# Fitting a nanobody to an actinomycete regulator

One glutamate, on a strand of a predicted transcriptional regulator from Actinomycetes, meets a tyrosine, a tryptophan and an arginine of our starting nanobody. Every structure and outcome here is computed, and none is measured.

Target sequence: MPRLGPLEAAIMDVLWSSDGPLTVREVIDRMHGRRALAYTTVMTVLTNLYRKDMVEREPAGRAYRYRPSVSREEAAAASLREVLDASSDPRSVLMHFAETASDEESTILRDGLARRSQQP

Starting nanobody: QWQLVESGGGLVQAGGSLRLSCTASGFTISIYTMGWYRQTAGNEREWVALIDFSGTTNYADSVKGRFTISRDNAKNTVYLQMNSLKPEDTAVYYCTAIRIDRSGDVIRYWGQGTPVTVSS

This is the structural model for those sequences.
Amino acid sequence: MPRLGPLEAAIMDVLWSSDGPLTVREVIDRMHGRRALAYTTVMTVLTNLYRKDMVEREPAGRAYRYRPSVSREEAAAASLREVLDASSDPRSVLMHFAETASDEESTILRDGLARRSQQP
Amino acid sequence: QWQLVESGGGLVQAGGSLRLSCTASGFTISIYTMGWYRQTAGNEREWVALIDFSGTTNYADSVKGRFTISRDNAKNTVYLQMNSLKPEDTAVYYCTAIRIDRSGDVIRYWGQGTPVTVSS
């Protein structure tokens, strides 16, 4: 995932929190209590997210409605990769994370690694 | 070499049902968001339904209550059950797979499409 800027992340959060796709106006309305934003600013960000395949869109009259292409969980996992890539010592980061993992986390990690080794 | 192969399209009368299938080869769908899009001549591809890696489904308003997306990771296959078909559902239906890769880029694969014609 291209790294999301603060406004992109805020807009994605609105979309992930919605029951259905939203127009530019609806996104603004749900962000209204947080900050004032120009219509064209939000439209530009949503258009860029669409070009990146981060959102889908469908016609709604003369406008579009947008929804996420990927889940919040998948985007969060991609952010973890960014943290590792930015570390001067990713090996130590991974080792420490694994050594401090809970029993539940350890079970999830073992299952994920097992599934990975079974891929073609 | 990856491939998505759609099947199950055809001619059906309004009110009828069809079940589309899409089988992946060259990759395992378990970590992908899978989906169905459709396209009529002269128009952009329109999203129809998505199902993420956790099984959460989302539908375009035009198909809610009539179409059901499902996945069978063991068979590496995604399905679209289409009920109560209308002439407006006439389109070429495309399977898609989408995820965020290790570099943070969005990867999207498309199938070749299967035509569906709904006669009145």

Numbering is sequential along each chain, with no antibody scheme applied. The glutamate is target E56, and its binder partners are framework Y37 and W47 and R108 in the CDR3 loop. Each mutant is made from, and compared with, the best design so far, the incumbent. Its mutations are carried forward only if it wins.

## 1. F53->D, I98->A, R99->T, V106->L

Do F53->D, I98->A, R99->T and V106->L weaken predicted binding?

Prediction: Yes, greatly.

In the incumbent, F53 in CDR2 rests against target E74 and V106 against target D53 and M54, while I98 and R99 only graze the surface. An aspartate beside E74 may be repelled, but the mutant has no reliable placement, so we cannot apportion blame.

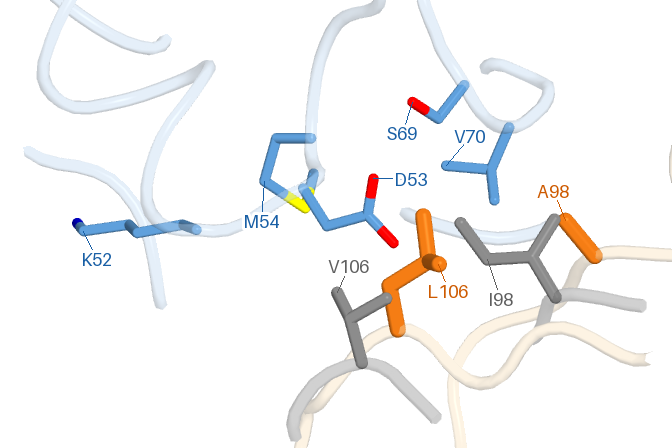
V106->L and I98->A near target D53, M54 and S69, with old side chains gray, new ones orange and target residues blue. These views use one predicted model apiece and draw its polar contacts as dashes; the text counts only contacts that most of the models share.

## 2. N58->G, I100->P, S103->R, R108->D

Is computed binding improved by N58->G, I100->P, S103->R and R108->D?

Prediction: No, it declines sharply.

Binder R108 forms salt bridges with target D53 and E56, so aspartate would face its own charge. Proline lacks a backbone NH and could disturb binder I100's backbone hydrogen bond to target E74, while glycine removes the side chain that meets target R67. Any of these could explain why no convincing complex emerges.

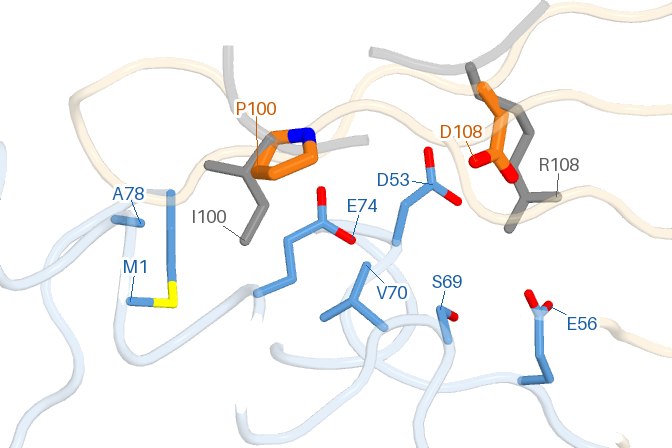
I100->P and R108->D, overlaid on the incumbent's pose, near target D53, E56 and E74.

## 3. I31->Q, N58->A

Better, worse or tie: how would you tag I31->Q with N58->A?

Prediction: Worse.

Binder N58 lies against target R67 and hydrogen-bonds to it, whereas alanine makes no lasting contact. Position 31 in CDR1 only brushes the target either way, so losing R67 is the likelier cause.

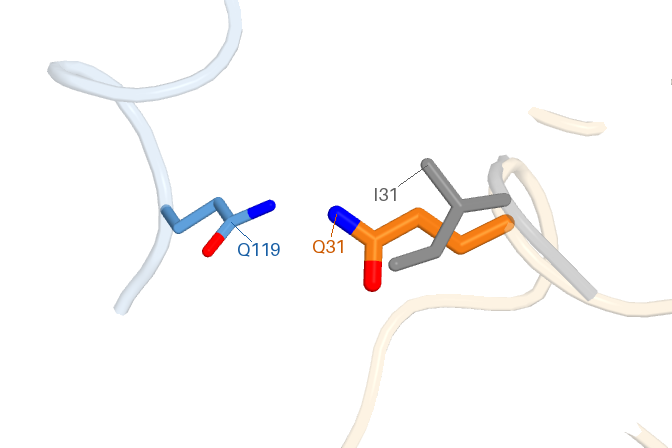
I31->Q beside target Q119.

## 4. S30->L, R108->W

If we make S30->L and R108->W, does modelled binding suffer?

Prediction: Yes, severely.

The mutant finds no dependable position. Binder S30 merely skims target Q119, so suspicion falls on the tryptophan, which is bulky and cannot replace arginine's charge pairing with target D53 and E56.

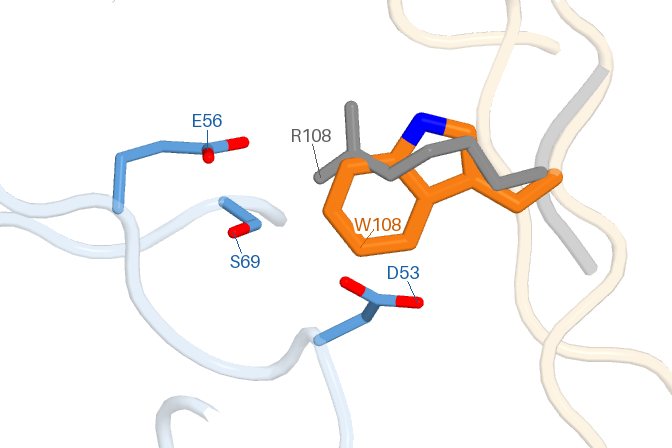
R108->W, overlaid on the incumbent's pose, near target D53, E56 and S69.

## 5. S54->L, I98->K, R102->K, S103->N

Are S54->L, I98->K, R102->K and S103->N an upgrade?

Prediction: No, a steep downgrade.

None of the four original residues makes a substantial favorable contact, yet the mutant cannot be placed with confidence. Lysine at binder 98 might be too long for the space by target D53 and S69, but the contacts do not settle it.

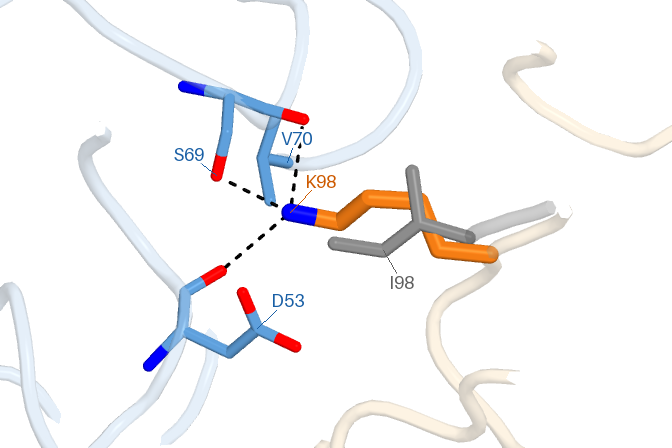
I98->K near target D53, S69 and V70.

## 6. R99->K, R102->F

How does the mutant with R99->K and R102->F fare against the incumbent?

Prediction: It fares far worse.

Binder R99 hardly reaches target E74, and R102 sits near the like charge of target R81. Removing that repulsion looks helpful, yet no credible complex results. The contacts leave this unexplained.

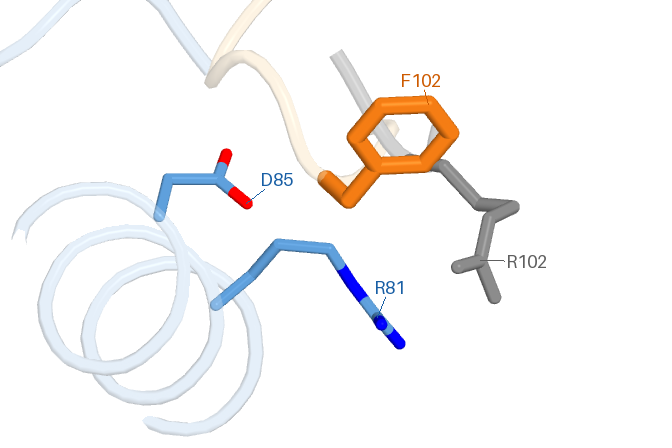
R102->F, overlaid on the incumbent's pose, near target R81 and D85.

## 7. S30->N, S103->I

Should we expect a weaker binder from S30->N and S103->I?

Prediction: Yes, a weaker one.

Binder N30 only grazes target R115 and Q119, and position 103 gives up a faint touch on target M1. Elsewhere, binder N58 loses its hydrogen bond to target R67, and binder D52 approaches the like charge of target E73. These shifts may outweigh new packing on target S71 and E73.

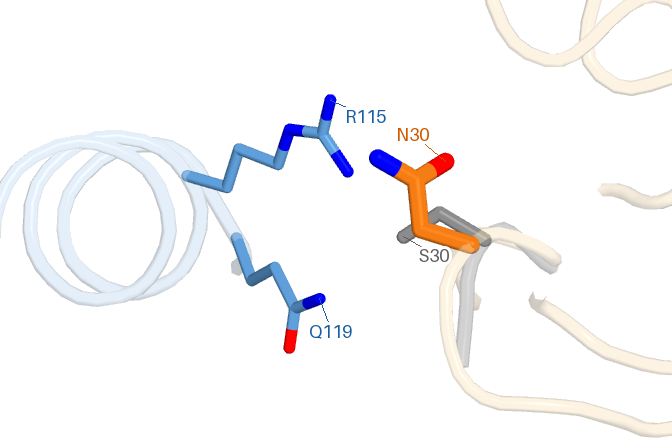
S30->N near target R115 and Q119.

## 8. V106->L, R108->I

Does predicted binding improve with V106->L and R108->I?

Prediction: No, it drops a long way.

Both CDR3 positions face target D53. Isoleucine cannot form arginine's salt bridges, and leucine may crowd the spot where valine fits. With the mutant's placement uncertain, both explanations remain inferences.

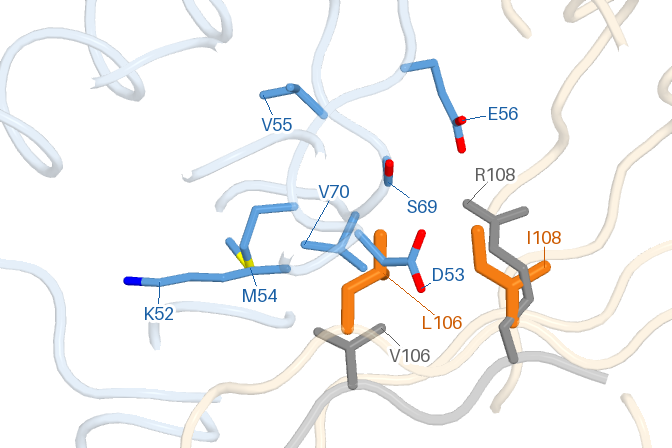
V106->L and R108->I, overlaid on the incumbent's pose, near target D53, M54 and E56.

## 9. N58->R, V106->A

Is N58->R with V106->A better, worse or a tie?

Prediction: Worse.

Arginine at binder 58 scarcely meets target R67, plausibly because both are positive, and the hydrogen bond is gone. Binder A106 still leans on target D53 but no longer on M54. Either loss could matter.

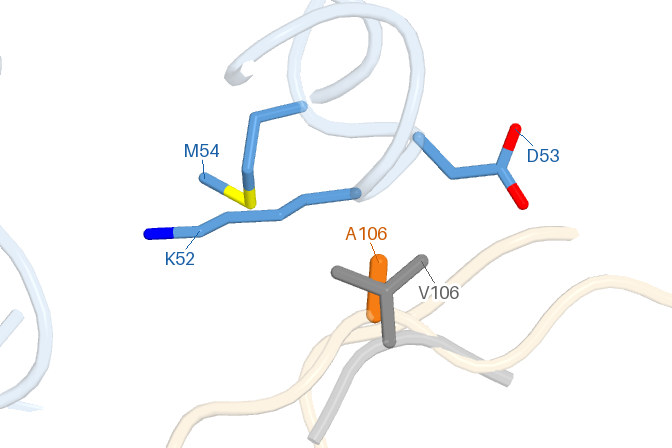
V106->A near target K52, D53 and M54.

## 10. T28->S, I31->T, T56->R, I98->V

Would computed binding suffer under T28->S, I31->T, T56->R and I98->V?

Prediction: No, it improves, and this mutant becomes the incumbent.

Binder 56 in CDR2, previously without a stable partner, now forms a salt bridge with target E73, which binder F53 also contacts. Binder S28 settles against target Q119, while T31 and V98 touch only lightly. The framework loses a salt bridge to target R57 but also a repulsion with target E58. No single mutation can claim the gain.

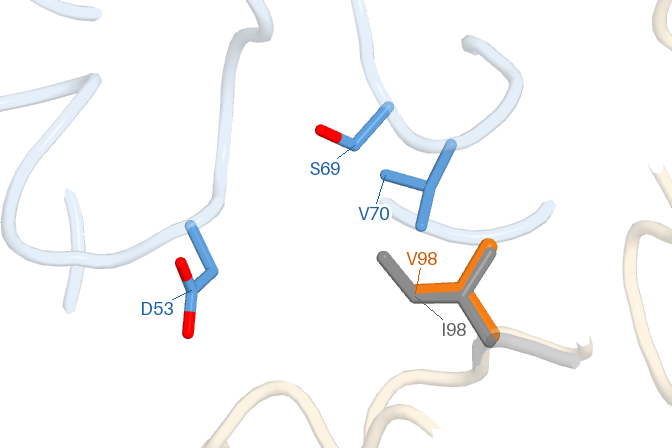
I98->V near target D53, S69 and V70.

## 11. F53->R, V106->L

Is F53->R with V106->L an upgrade?

Prediction: No, a major downgrade.

Binder F53 lies across target E73 and E74, so arginine seems a natural match, yet no trustworthy complex appears. Perhaps the ring's packing matters more than charge, or leucine overfills the space by target D53 and M54. Every mutant with L106 has fared badly, though always with other mutations.

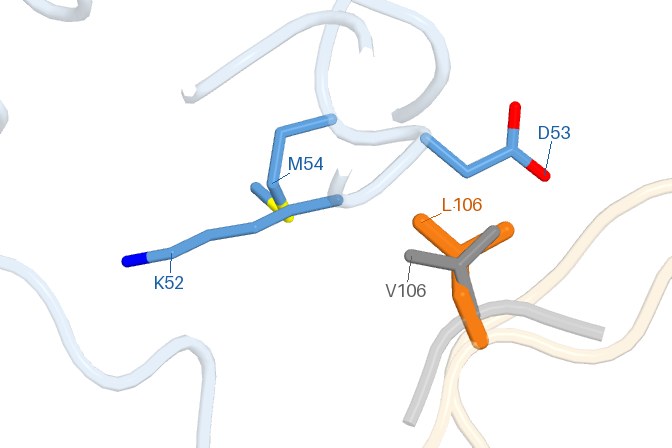
V106->L near target K52, D53 and M54.

## 12. R56->S, R99->E

How does the design fare with R56->S and R99->E?

Prediction: It fares better, and both mutations are kept.

The salt bridge to target E73 disappears, so it is evidently dispensable, and neither new residue holds a contact. Elsewhere, binder S30 gains a hydrogen bond to target R115. Binder T33 now hydrogen-bonds to target E74, as F53 and I100 release it. The benefit may come indirectly, from the loops resettling.

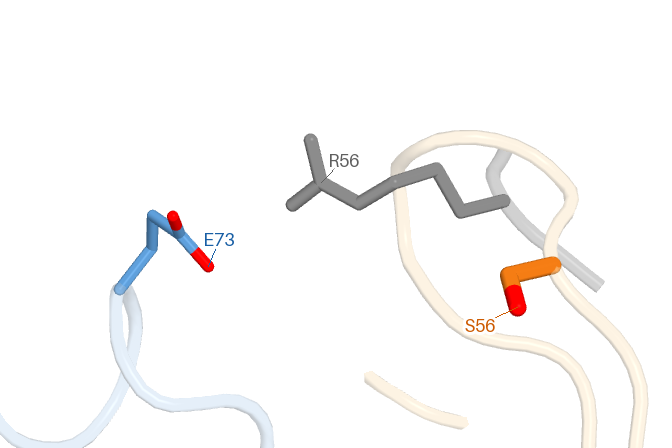
R56->S beside target E73.

## 13. D101->N, V106->A

Do D101->N and V106->A weaken modelled binding?

Prediction: No, it is about unchanged, so the incumbent stays.

Binder 101 has no regular partner in either form, and A106 still reaches target D53 and M54. Alanine's tolerance here suggests that N58->R was the costlier mutation in mutant 9, although the background differs.

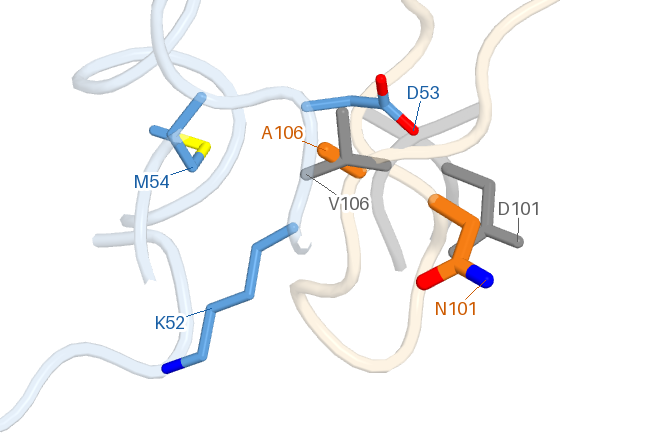
V106->A and D101->N, with target K52, D53 and M54.

## 14. G26->Y, T31->Y, I100->L, R108->S

Can we expect improved binding from G26->Y, T31->Y, I100->L and R108->S?

Prediction: No, a large decline.

Serine cannot reproduce binder R108's salt bridges and is probably too short for its hydrogen bond to target S69. Leucine reshapes the side chain lying on target P2, A75 and A78, and the tyrosines add bulk to CDR1. The mutant has no clear placement, as with every earlier replacement of R108.

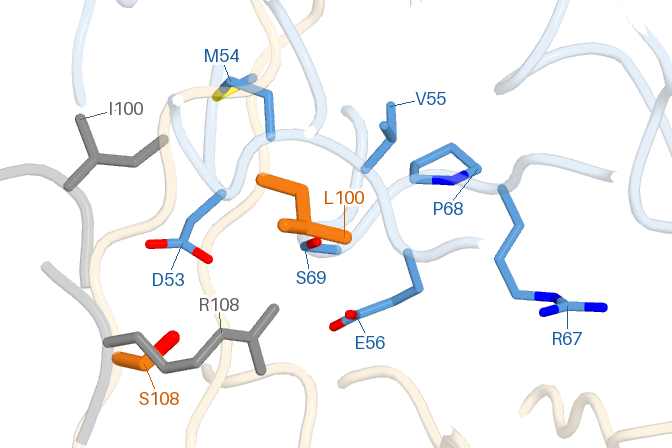
I100->L and R108->S, overlaid on the incumbent's pose, with target D53, E56 and S69.

## 15. E99->T, D105->Y

Which tag suits E99->T with D105->Y: better, worse or tie?

Prediction: Worse, by a wide margin.

Two CDR3 acids without steady partners give way to residues that just brush target E74 and R3. Binder S30 loses its hydrogen bond to target R115, W47 lifts off target E56, and F53 trades target S71 for E74. The acids may help position the loop, though these shifts only partly explain so large a fall.

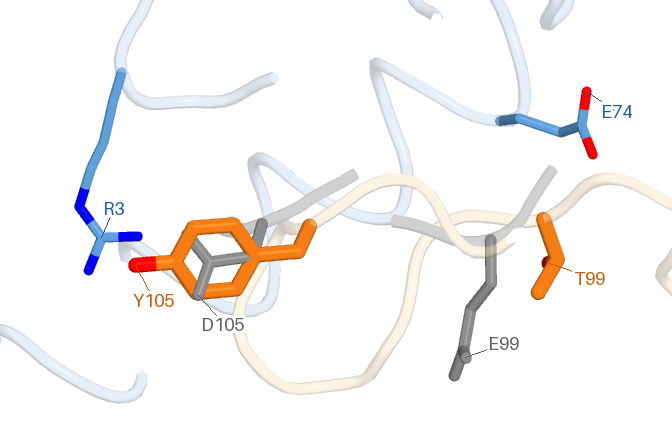
D105->Y and E99->T near target R3 and E74.

## 16. G26->K, S28->H

If we introduce G26->K and S28->H, does predicted binding suffer?

Prediction: No, it improves, giving a new incumbent.

Both CDR1 positions go from glancing contact to engaging the target's C-terminal end. Binder K26 hydrogen-bonds to target P120, backbone to backbone, so its charge may be incidental. Binder H28 rests on target R115 and P120 and hydrogen-bonds to the backbone of R115 and Q118, two jobs that suit a polar ring.

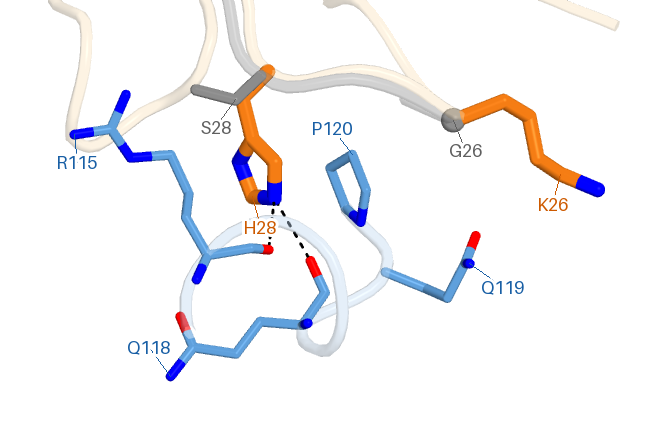
S28->H and G26->K near target R115, Q118, Q119 and P120.

## 17. T33->A, L50->F

Do T33->A and L50->F amount to an upgrade?

Prediction: No, a large downgrade.

Alanine lacks threonine's hydroxyl, and the hydrogen bonding to target E74 vanishes. Binder L50 lies on target E56 and R67, whereas phenylalanine meets V70. Binder N58 also loses target R67, and R108 loses target D53, suggesting that the whole interface shifts.

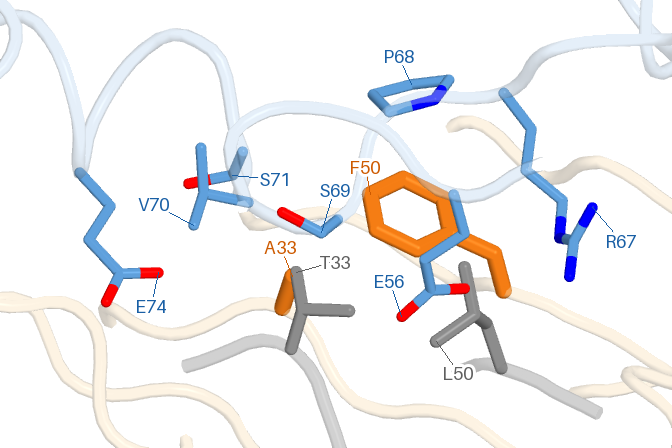
T33->A and L50->F near target E56, R67, V70 and E74.

## 18. N58->W, R108->Y

How does N58->W with R108->Y compare with the incumbent?

Prediction: It fares much worse.

Tryptophan is far larger than the asparagine beside target R67, and tyrosine offers no positive charge to target D53 and E56. Either could be why the mutant lacks a well-defined complex.

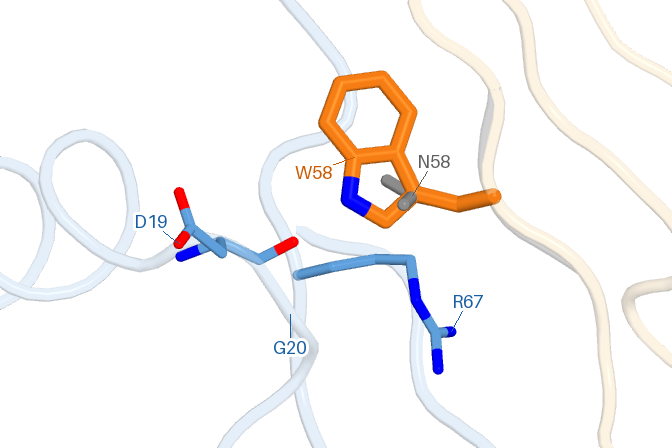
N58->W, overlaid on the incumbent's pose, near target D19, G20 and R67.

## What does this target want?

Mutant 16 is the best design, predicted to bind far better than the start and with a confidently modelled interface. Its net mutations are G26->K, T28->H, I31->T, T56->S, I98->V and R99->E.

Final nanobody: QWQLVESGGGLVQAGGSLRLSCTASKFHISTYTMGWYRQTAGNEREWVALIDFSGSTNYADSVKGRFTISRDNAKNTVYLQMNSLKPEDTAVYYCTAVEIDRSGDVIRYWGQGTPVTVSS

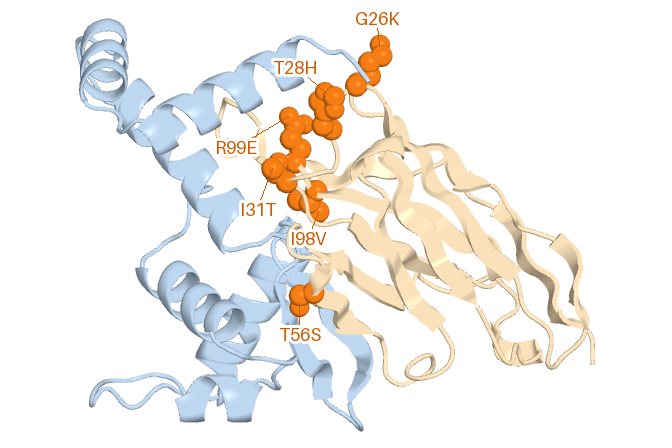
The final complex, with the target pale blue, the binder pale orange and side chains that differ from the start as orange spheres.

The predictions favor arginine at binder 108, paired with target D53 and E56, with binder Y37, W47 and L50 gathered around E56. They favor a compact polar residue at binder 58 against target R67, and an aromatic ring at 53 against target S71 and E73. In CDR3, they prefer modest hydrophobic side chains: valine at 98, isoleucine at 100, and valine or alanine at 106. In CDR1, they reward hydrogen bonding, from T33 to target E74 and from positions 26, 28 and 30 to the target's C-terminal end.

They disfavor mutants that replace binder R108, N58 or R102, put a charge at 53 or leucine at 106, exchange both E99 and D105, or combine alanine at 33 with phenylalanine at 50. Because every mutant carries several mutations, recurring patterns deserve the most trust, above all the preference for R108.